The target is a bacterial LysR substrate-binding domain-containing protein.

Target sequence: MNHCIIQQRLRSMYPDLTVDLLLTDTTVDLFTERIDLAIRLGLLADSALIAQQLMQTRYFVCASPQYLKQKGHPKIPSDIENHNCLLFPLAGFRSKWRFRSSDREETEVSVQGHTIISNAIALQHCAIAGMGLALLPNWLIEDDLRDGRLVDVFSSYAVTATEFGTAAWLVYPSRAYVPLKVRVFIDFLKQVISG

Starting nanobody, numbered sequentially along its chain: QVQLVESGGGLVQAGGSLRLSCAASGFTFPVWRMEWYRQAPGKEREGVASVYYLGHGTRYADSVKGRFTISRDNAKNTVYLQMNSLKPEDTAVYYCNVKTVIGMIGKLSYWGQGTQVTVSA

Co-folded model of the target and the binder:
């Protein structure tokens, strides 16, 4: 069941190059699915594929000041059950958020909401508009946190939708299975994503 | 294929105005951020102005606040920089930068080739 797979065609500065890119939080057989490469979130263990870490991403449970004034500021993660959550349709993001306290105690909170938003930009804007709590990555919202459009609701916790210590991984077959054109595209992605 | 086409640079006397534009094409989804950077000879590239998709969060370098205005036309995927009260210190190559997002994973950044702005005393 692949309701969280996002297939994107990235046009590069190499106009004759076409690469099928898969965005997923699940294991995939690149040969069976005819995928040149994948970007995965989470822990990458026990894999025969080549994997390179693209980035680590911090996540924040965010809400606008307006929302918090109207609905109250959650004090502990379980308080989320009393709030409307704006959900991204990847499995981890949609159902359970994980919290780690300063004492390294980990808890999961089931999240529910009537709003599922498959676009990260739209999710950001709906949170700013005061529609609910959202789990958002640091790189998307750093200006909103700085400027006060969004508040880090659980600033004393580390939060994730997957596993702590995870990253975005670039995953592809061994070099014997990767055409030169795909290798050029991989190098381009590592350049532009990390920048 | 992604293309960024910058225009509107040139030579202008101090106190004058220029309007830069950058048309972005080849994107299949909304462009998240559009920005202008500049690089003067012998200096590092610096951010000038930034605007998000729905216009929230506009930002300006302190050196240009009140003189420059960034705006975008989302229907045309085009960003503009209105530069007023130009000073010789504004002489630089101006670069368009466009950012998109990949789900909740990360962002991609694209650069234009630059347009020269020269402000004479």

All structures and binding outcomes here come from computation, and none has been measured.

## Mutant 1

In the binder, CDR2's L54 rests on target H125, while in CDR3, G103 only grazes the target and L108 meets target V192 and I193. What do L54F, G103D and L108I do?

Prediction: The mutant is computed to be favorable and becomes the reference. F54 adds target I121, D103 settles against target F88, and I108 keeps both partners. Fuller packing may outweigh contacts lost elsewhere, though no single mutation can be credited.

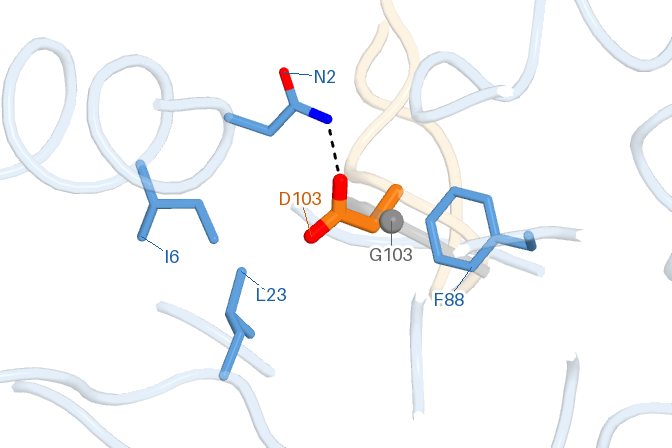
G103D near target L23 and F88, with the old side chain gray, the new one orange and target residues blue. Throughout, dashed lines are the polar contacts of just the one model drawn; a bond that most other predictions lack is treated as absent in the text.

## Mutant 2

Binder Y52, in CDR2, brushes target Q124 and D143, and CDR3's V101 lies against target I121 and W139. How do Y52N and V101E fare?

Prediction: The pair is computed to be strongly unfavorable. No reliable binding arrangement emerges, plausibly because glutamate brings a charge onto a hydrophobic patch.

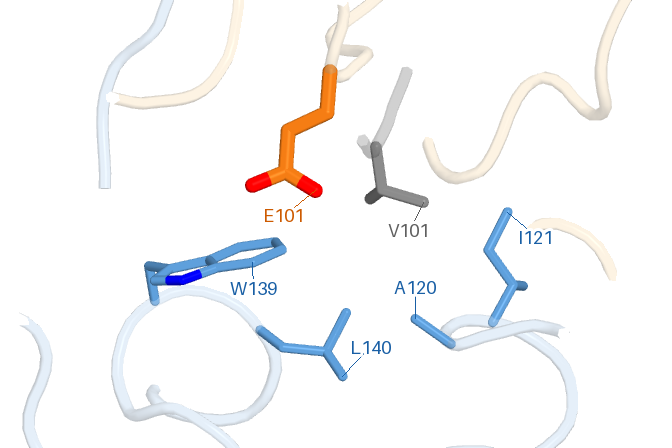
V101E overlaid on the reference pose, with target I121, W139 and L140.

## Mutant 3

Binder F29 in CDR1 and I102 in CDR3 have no stable partners, while F54 covers target I121 and H125. What follows from F29G, F54L and I102E?

Prediction: This combination is computed to be very unfavorable, and the binder cannot be placed with confidence. Glycine might loosen CDR1, and glutamate might suit the largely nonpolar CDR3 poorly.

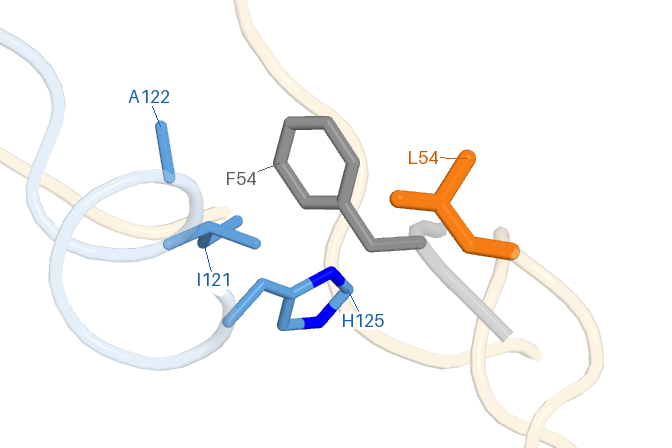
F54L beside target I121, A122 and H125.

## Mutant 4

Binder G26, in CDR1, makes no lasting contact, and CDR3's G106 skims target W139, I193 and S194. What happens with G26I and G106M?

Prediction: The change is computed to be roughly neutral, so the reference stays. I26 remains unengaged. M106 reaches target I39, M55 and I193, but binder I105 and I108 release I39 and I193 respectively, suggesting that packing is merely traded.

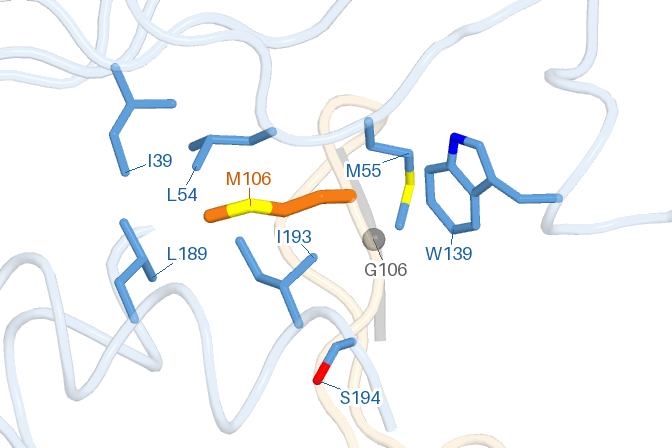
G106M among target I39, M55, W139 and I193.

## Mutant 5

Binder D103 leans on target F88, and binder I108 on target V192 and I193. How do the aromatic replacements D103Y and I108W compare?

Prediction: They are computed to be strongly unfavorable. Y103 adds target I6 and L23, and W108 adds target L189, but binder K107 loses its backbone hydrogen bond with target S194. The rings may displace the loop even as they touch more residues.

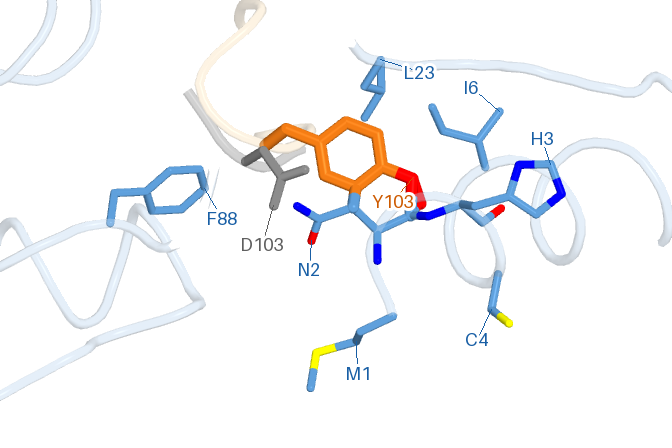
D103Y with target I6, L23 and F88.

## Mutant 6

Binder F29 has no steady partner, and I108 sits against target V192 and I193. What comes of shrinking both, with F29V and I108V?

Prediction: Computed to be favorable, this mutant becomes the reference. Neither position changes partners, but binder W32, R59 and I105 gain packing against target W139, R146 and L41 respectively. The local contacts do not explain the result.

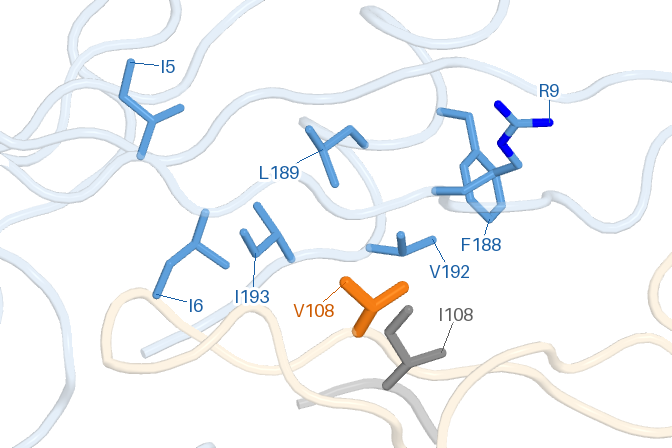
I108V near target L189, V192 and I193.

## Mutant 7

In CDR3, I105 contacts target L23, I39 and L41, and V108 contacts target V192 and I193. What if I105V is paired with the reversal V108I?

Prediction: The exchange is computed to be favorable, and both mutations carry forward. V105 releases target L23, keeps I39 and L41, and hydrogen-bonds through its backbone to target W139. I108 holds the same partners. The shorter side chain at 105 may let the loop seat more comfortably.

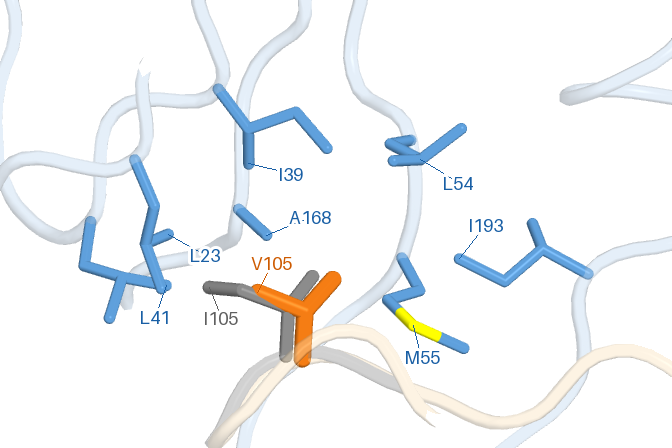
I105V among target L23, I39 and L41.

## Mutant 8

Binder I102 now touches target Q8, I39 and I193. Nearby in CDR3, M104 nestles among target Y59, F88, F93 and P137, its backbone hydrogen-bonded to Y59. What do I102M and M104D bring?

Prediction: The result is computed to be highly unfavorable, with no dependable model of the complex. A likely cause is the cost of burying aspartate in an aromatic pocket.

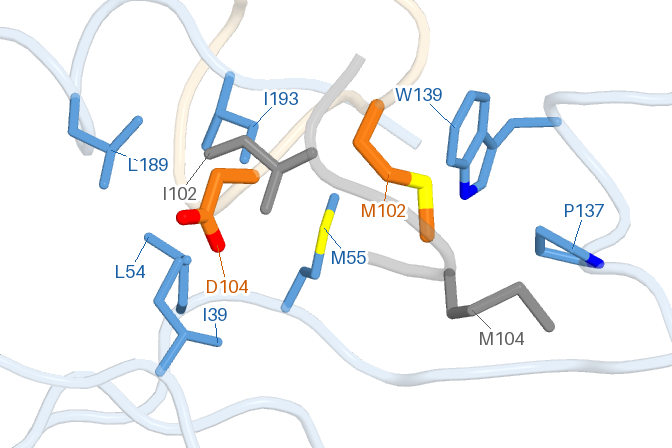
I102M and M104D overlaid on the reference pose, with target I39, P137 and I193.

## Mutant 9

Binder F54 meets target I121 and H125, and binder V101 meets target I121 and W139. Where do F54Y and V101A lead?

Prediction: Together they are computed to be unfavorable. Y54 adds target A122, but A101 loses target I121, and binder I102 loses target I39. Alanine may leave the hydrophobic patch underfilled.

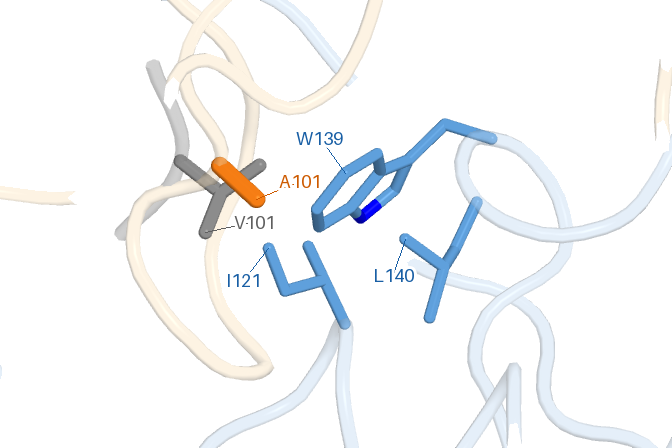
V101A beside target I121, W139 and L140.

## Mutant 10

Binder D103 now contacts target F88, N119 and A120, hydrogen-bonding to the A120 backbone, while binder F54 spans target I121 and H125. What about reverting both, with F54L and D103G?

Prediction: The reversal is computed to be strongly unfavorable. L54 retains only target H125, and G103 makes just glancing contacts. Losing the hydrogen bond along with the ring's packing probably accounts for this.

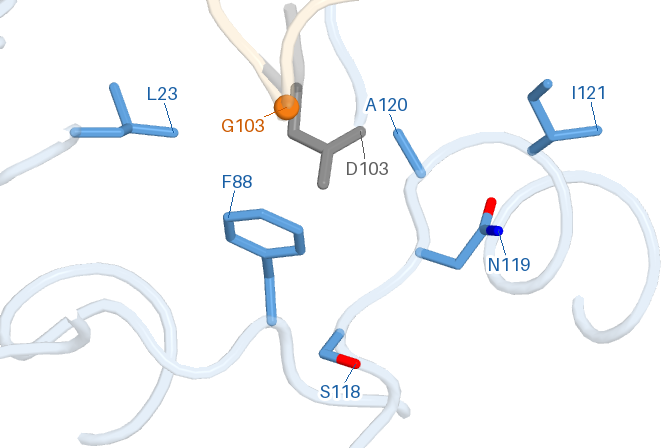
D103G with target F88, N119 and A120.

## Mutant 11

Binder F54 lies on target I121 and H125, V105 on target I39 and L41, and I108 on target V192 and I193. How do F54G, V105I and I108L turn out?

Prediction: This set is computed to be unfavorable. I105 adds target A168 and L108 adds target L189, but G54 has no stable contact. The extra CDR3 packing apparently cannot replace the ring.

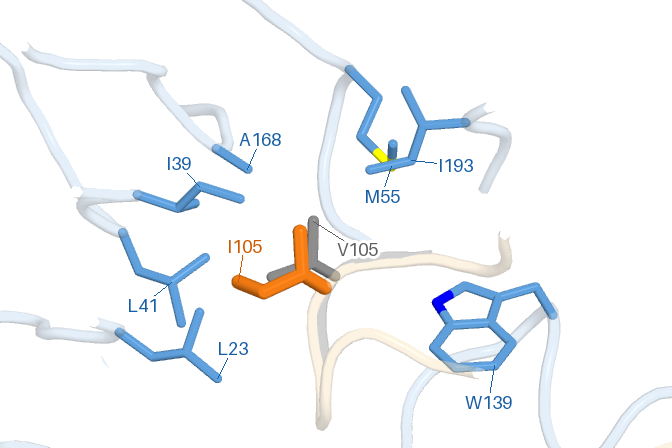
V105I among target I39, L41 and A168.

## Mutant 12

Binder I102 touches target Q8, I39 and I193, and binder V105 touches target I39 and L41. What is the effect of I102L and V105I?

Prediction: These mutations are computed to be unfavorable. L102 keeps target I193 but otherwise turns to N2 and I6, while I105 trades target L41 for L23. Binder D103 loses its hydrogen bond to target A120, suggesting that small shape changes spread along the loop.

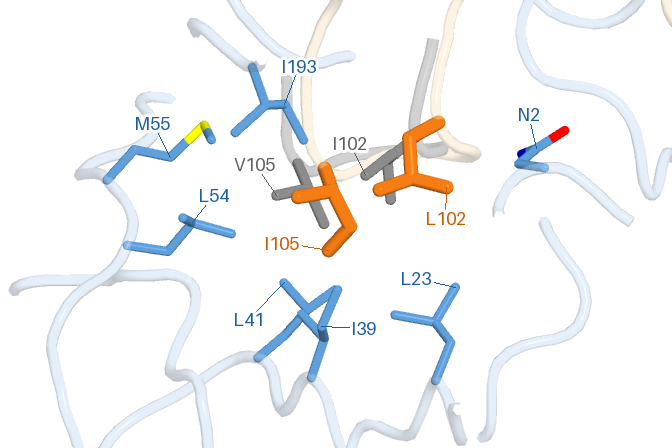
V105I and I102L near target N2, L23, I39 and I193.

## Mutant 13

CDR3's K107 lies along target W139, forms a salt bridge with target E142 and shares a backbone hydrogen bond with target S194. Binder F54 covers target I121 and H125. How do F54Q and K107N perform?

Prediction: The mutant is computed to be very unfavorable. N107 gains hydrogen bonds to target S194 but lacks the salt bridge, Q54 loses target I121, and binder W32 loses its hydrogen bond to target Q124. The new polar contacts seem a poor substitute for charge pairing and packing.

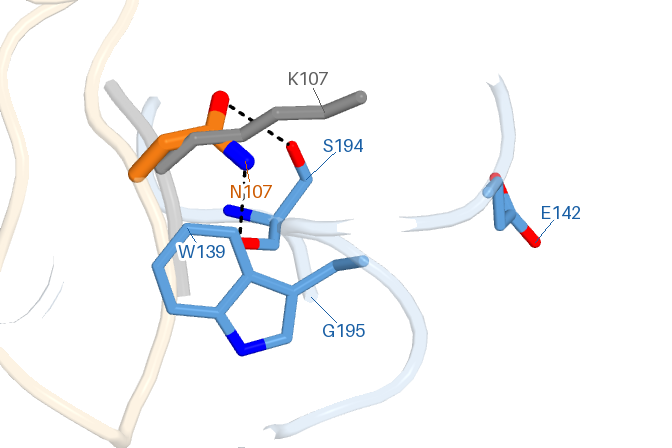
K107N with target W139, E142 and S194.

## Mutant 14

CDR1's T28 grazes target R9, binder V101 contacts target I121 and W139, and binder V105 contacts target I39 and L41. What do T28D, V101I and V105F produce?

Prediction: The trio is computed to be strongly unfavorable. D28 only brushes target Q8, while I101 and F105 gain partners. However, the binder shifts, and the hydrogen bonds from its positions 103 and 105 to target A120 and W139 disappear. The added bulk may crowd CDR3 out of position.

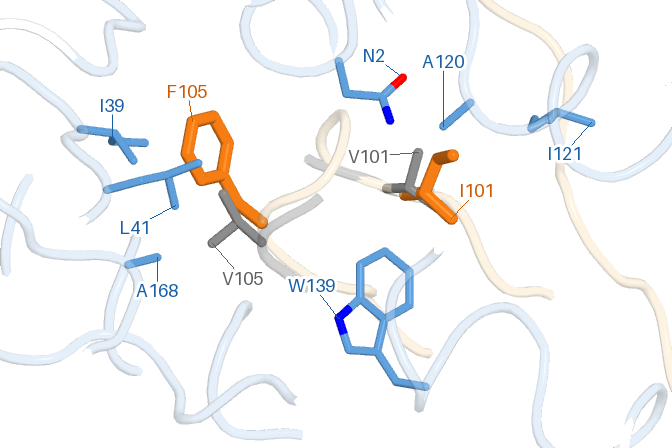
V105F and V101I among target I39, L41, I121 and W139.

## Mutant 15

Binder I102 rests against target Q8, I39 and I193, while G106 lightly touches target M55, W139, I193 and S194. What results from I102T and G106A?

Prediction: This pairing is computed to be highly unfavorable. The binder moves, T102 contacts only target N2, and A106 still makes little contact. Threonine may be too small and polar to hold isoleucine's place, or the loop may need glycine's flexibility.

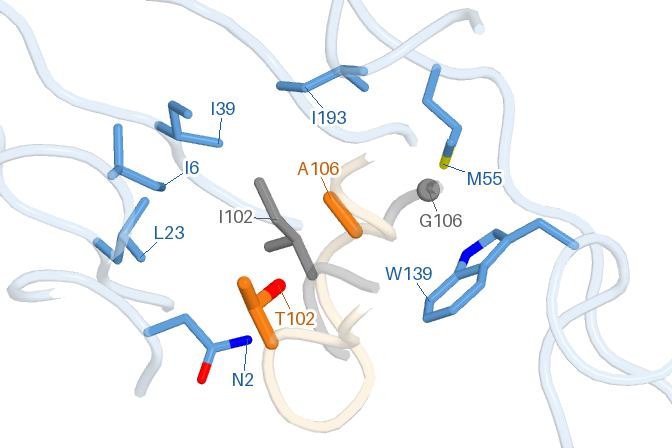
I102T and G106A near target N2, I39, M55 and I193.

## Mutant 16

Binder M104 sits among target Y59, F88, F93 and P137, and binder F54 against target I121 and H125. How does the design respond to F54H and M104W?

Prediction: The change is computed to be unfavorable. H54 loses target I121. W104 adds target L41, A120, L123 and L136 but gives up Y59, and binder V105 loses its hydrogen bond to target W139. The pocket may accept tryptophan only by disturbing the loop's backbone.

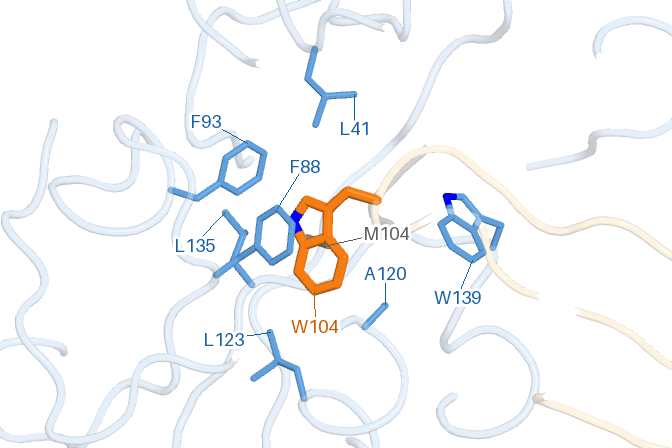
M104W among target L41, F88, F93 and L123.

## Mutant 17

Binder F54 contacts target I121 and H125, and binder I102 contacts target Q8, I39 and I193. What happens with F54L and I102V?

Prediction: The smaller pair is computed to be unfavorable. L54 keeps only target H125, and V102 touches target I6 and I193, leaving Q8 and I39. Both remain hydrophobic, so reach and shape probably matter too.

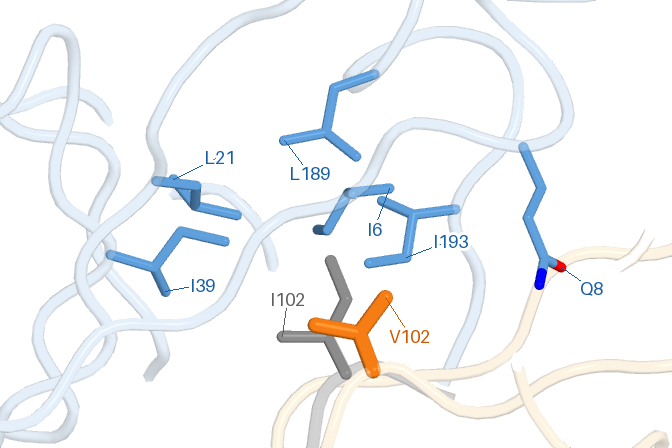
I102V beside target I6, Q8, I39 and I193.

## What the predictions favor

The best design is mutant 7, which carries F29V, L54F, G103D, I105V and L108I. It is computed to be far more favorable than the start, with a confidently modelled interface.

Final sequence: QVQLVESGGGLVQAGGSLRLSCAASGFTVPVWRMEWYRQAPGKEREGVASVYYFGHGTRYADSVKGRFTISRDNAKNTVYLQMNSLKPEDTAVYYCNVKTVIDMVGKISYWGQGTQVTVSA

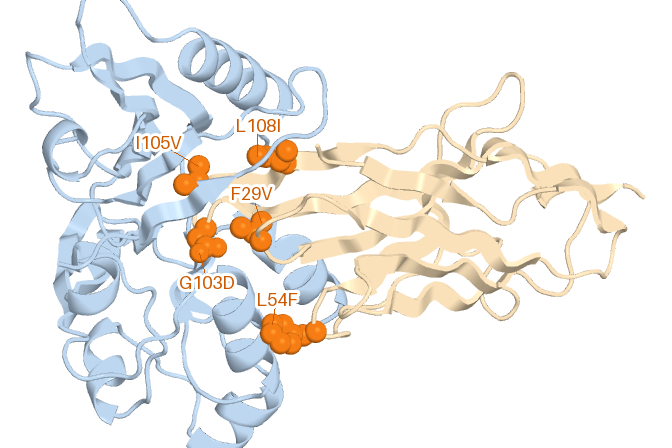
The final complex, with the target pale blue, the binder pale orange and side chains that differ from the start as orange spheres.

Because the mutations come in groups, preferences at single positions are inferences. The predictions favor a CDR3 of closely fitted, medium-sized hydrophobic residues: V101 on target I121 and W139, I102 on target I39 and I193, M104 in the target's aromatic pocket, V105 on target I39 and L41, and isoleucine or valine at 108 on target V192 and I193. Two charged binder residues have specific partners, D103 in the target A120 backbone and K107 in target E142.

Outside CDR3, the predictions favor phenylalanine at binder position 54, bridging target I121 and H125. The best design also keeps W32 against target I121, W139 and L140, and salt bridges from binder R33 and R59 to target D143 and D147, though these binder residues are never varied.

The predictions argue against acidic residues at binder positions 101, 102 and 104, large rings at 103 to 105 or 108, and trimming 54, 101 or 102. They also disfavor extra packing that comes at the expense of CDR3's hydrogen bonds.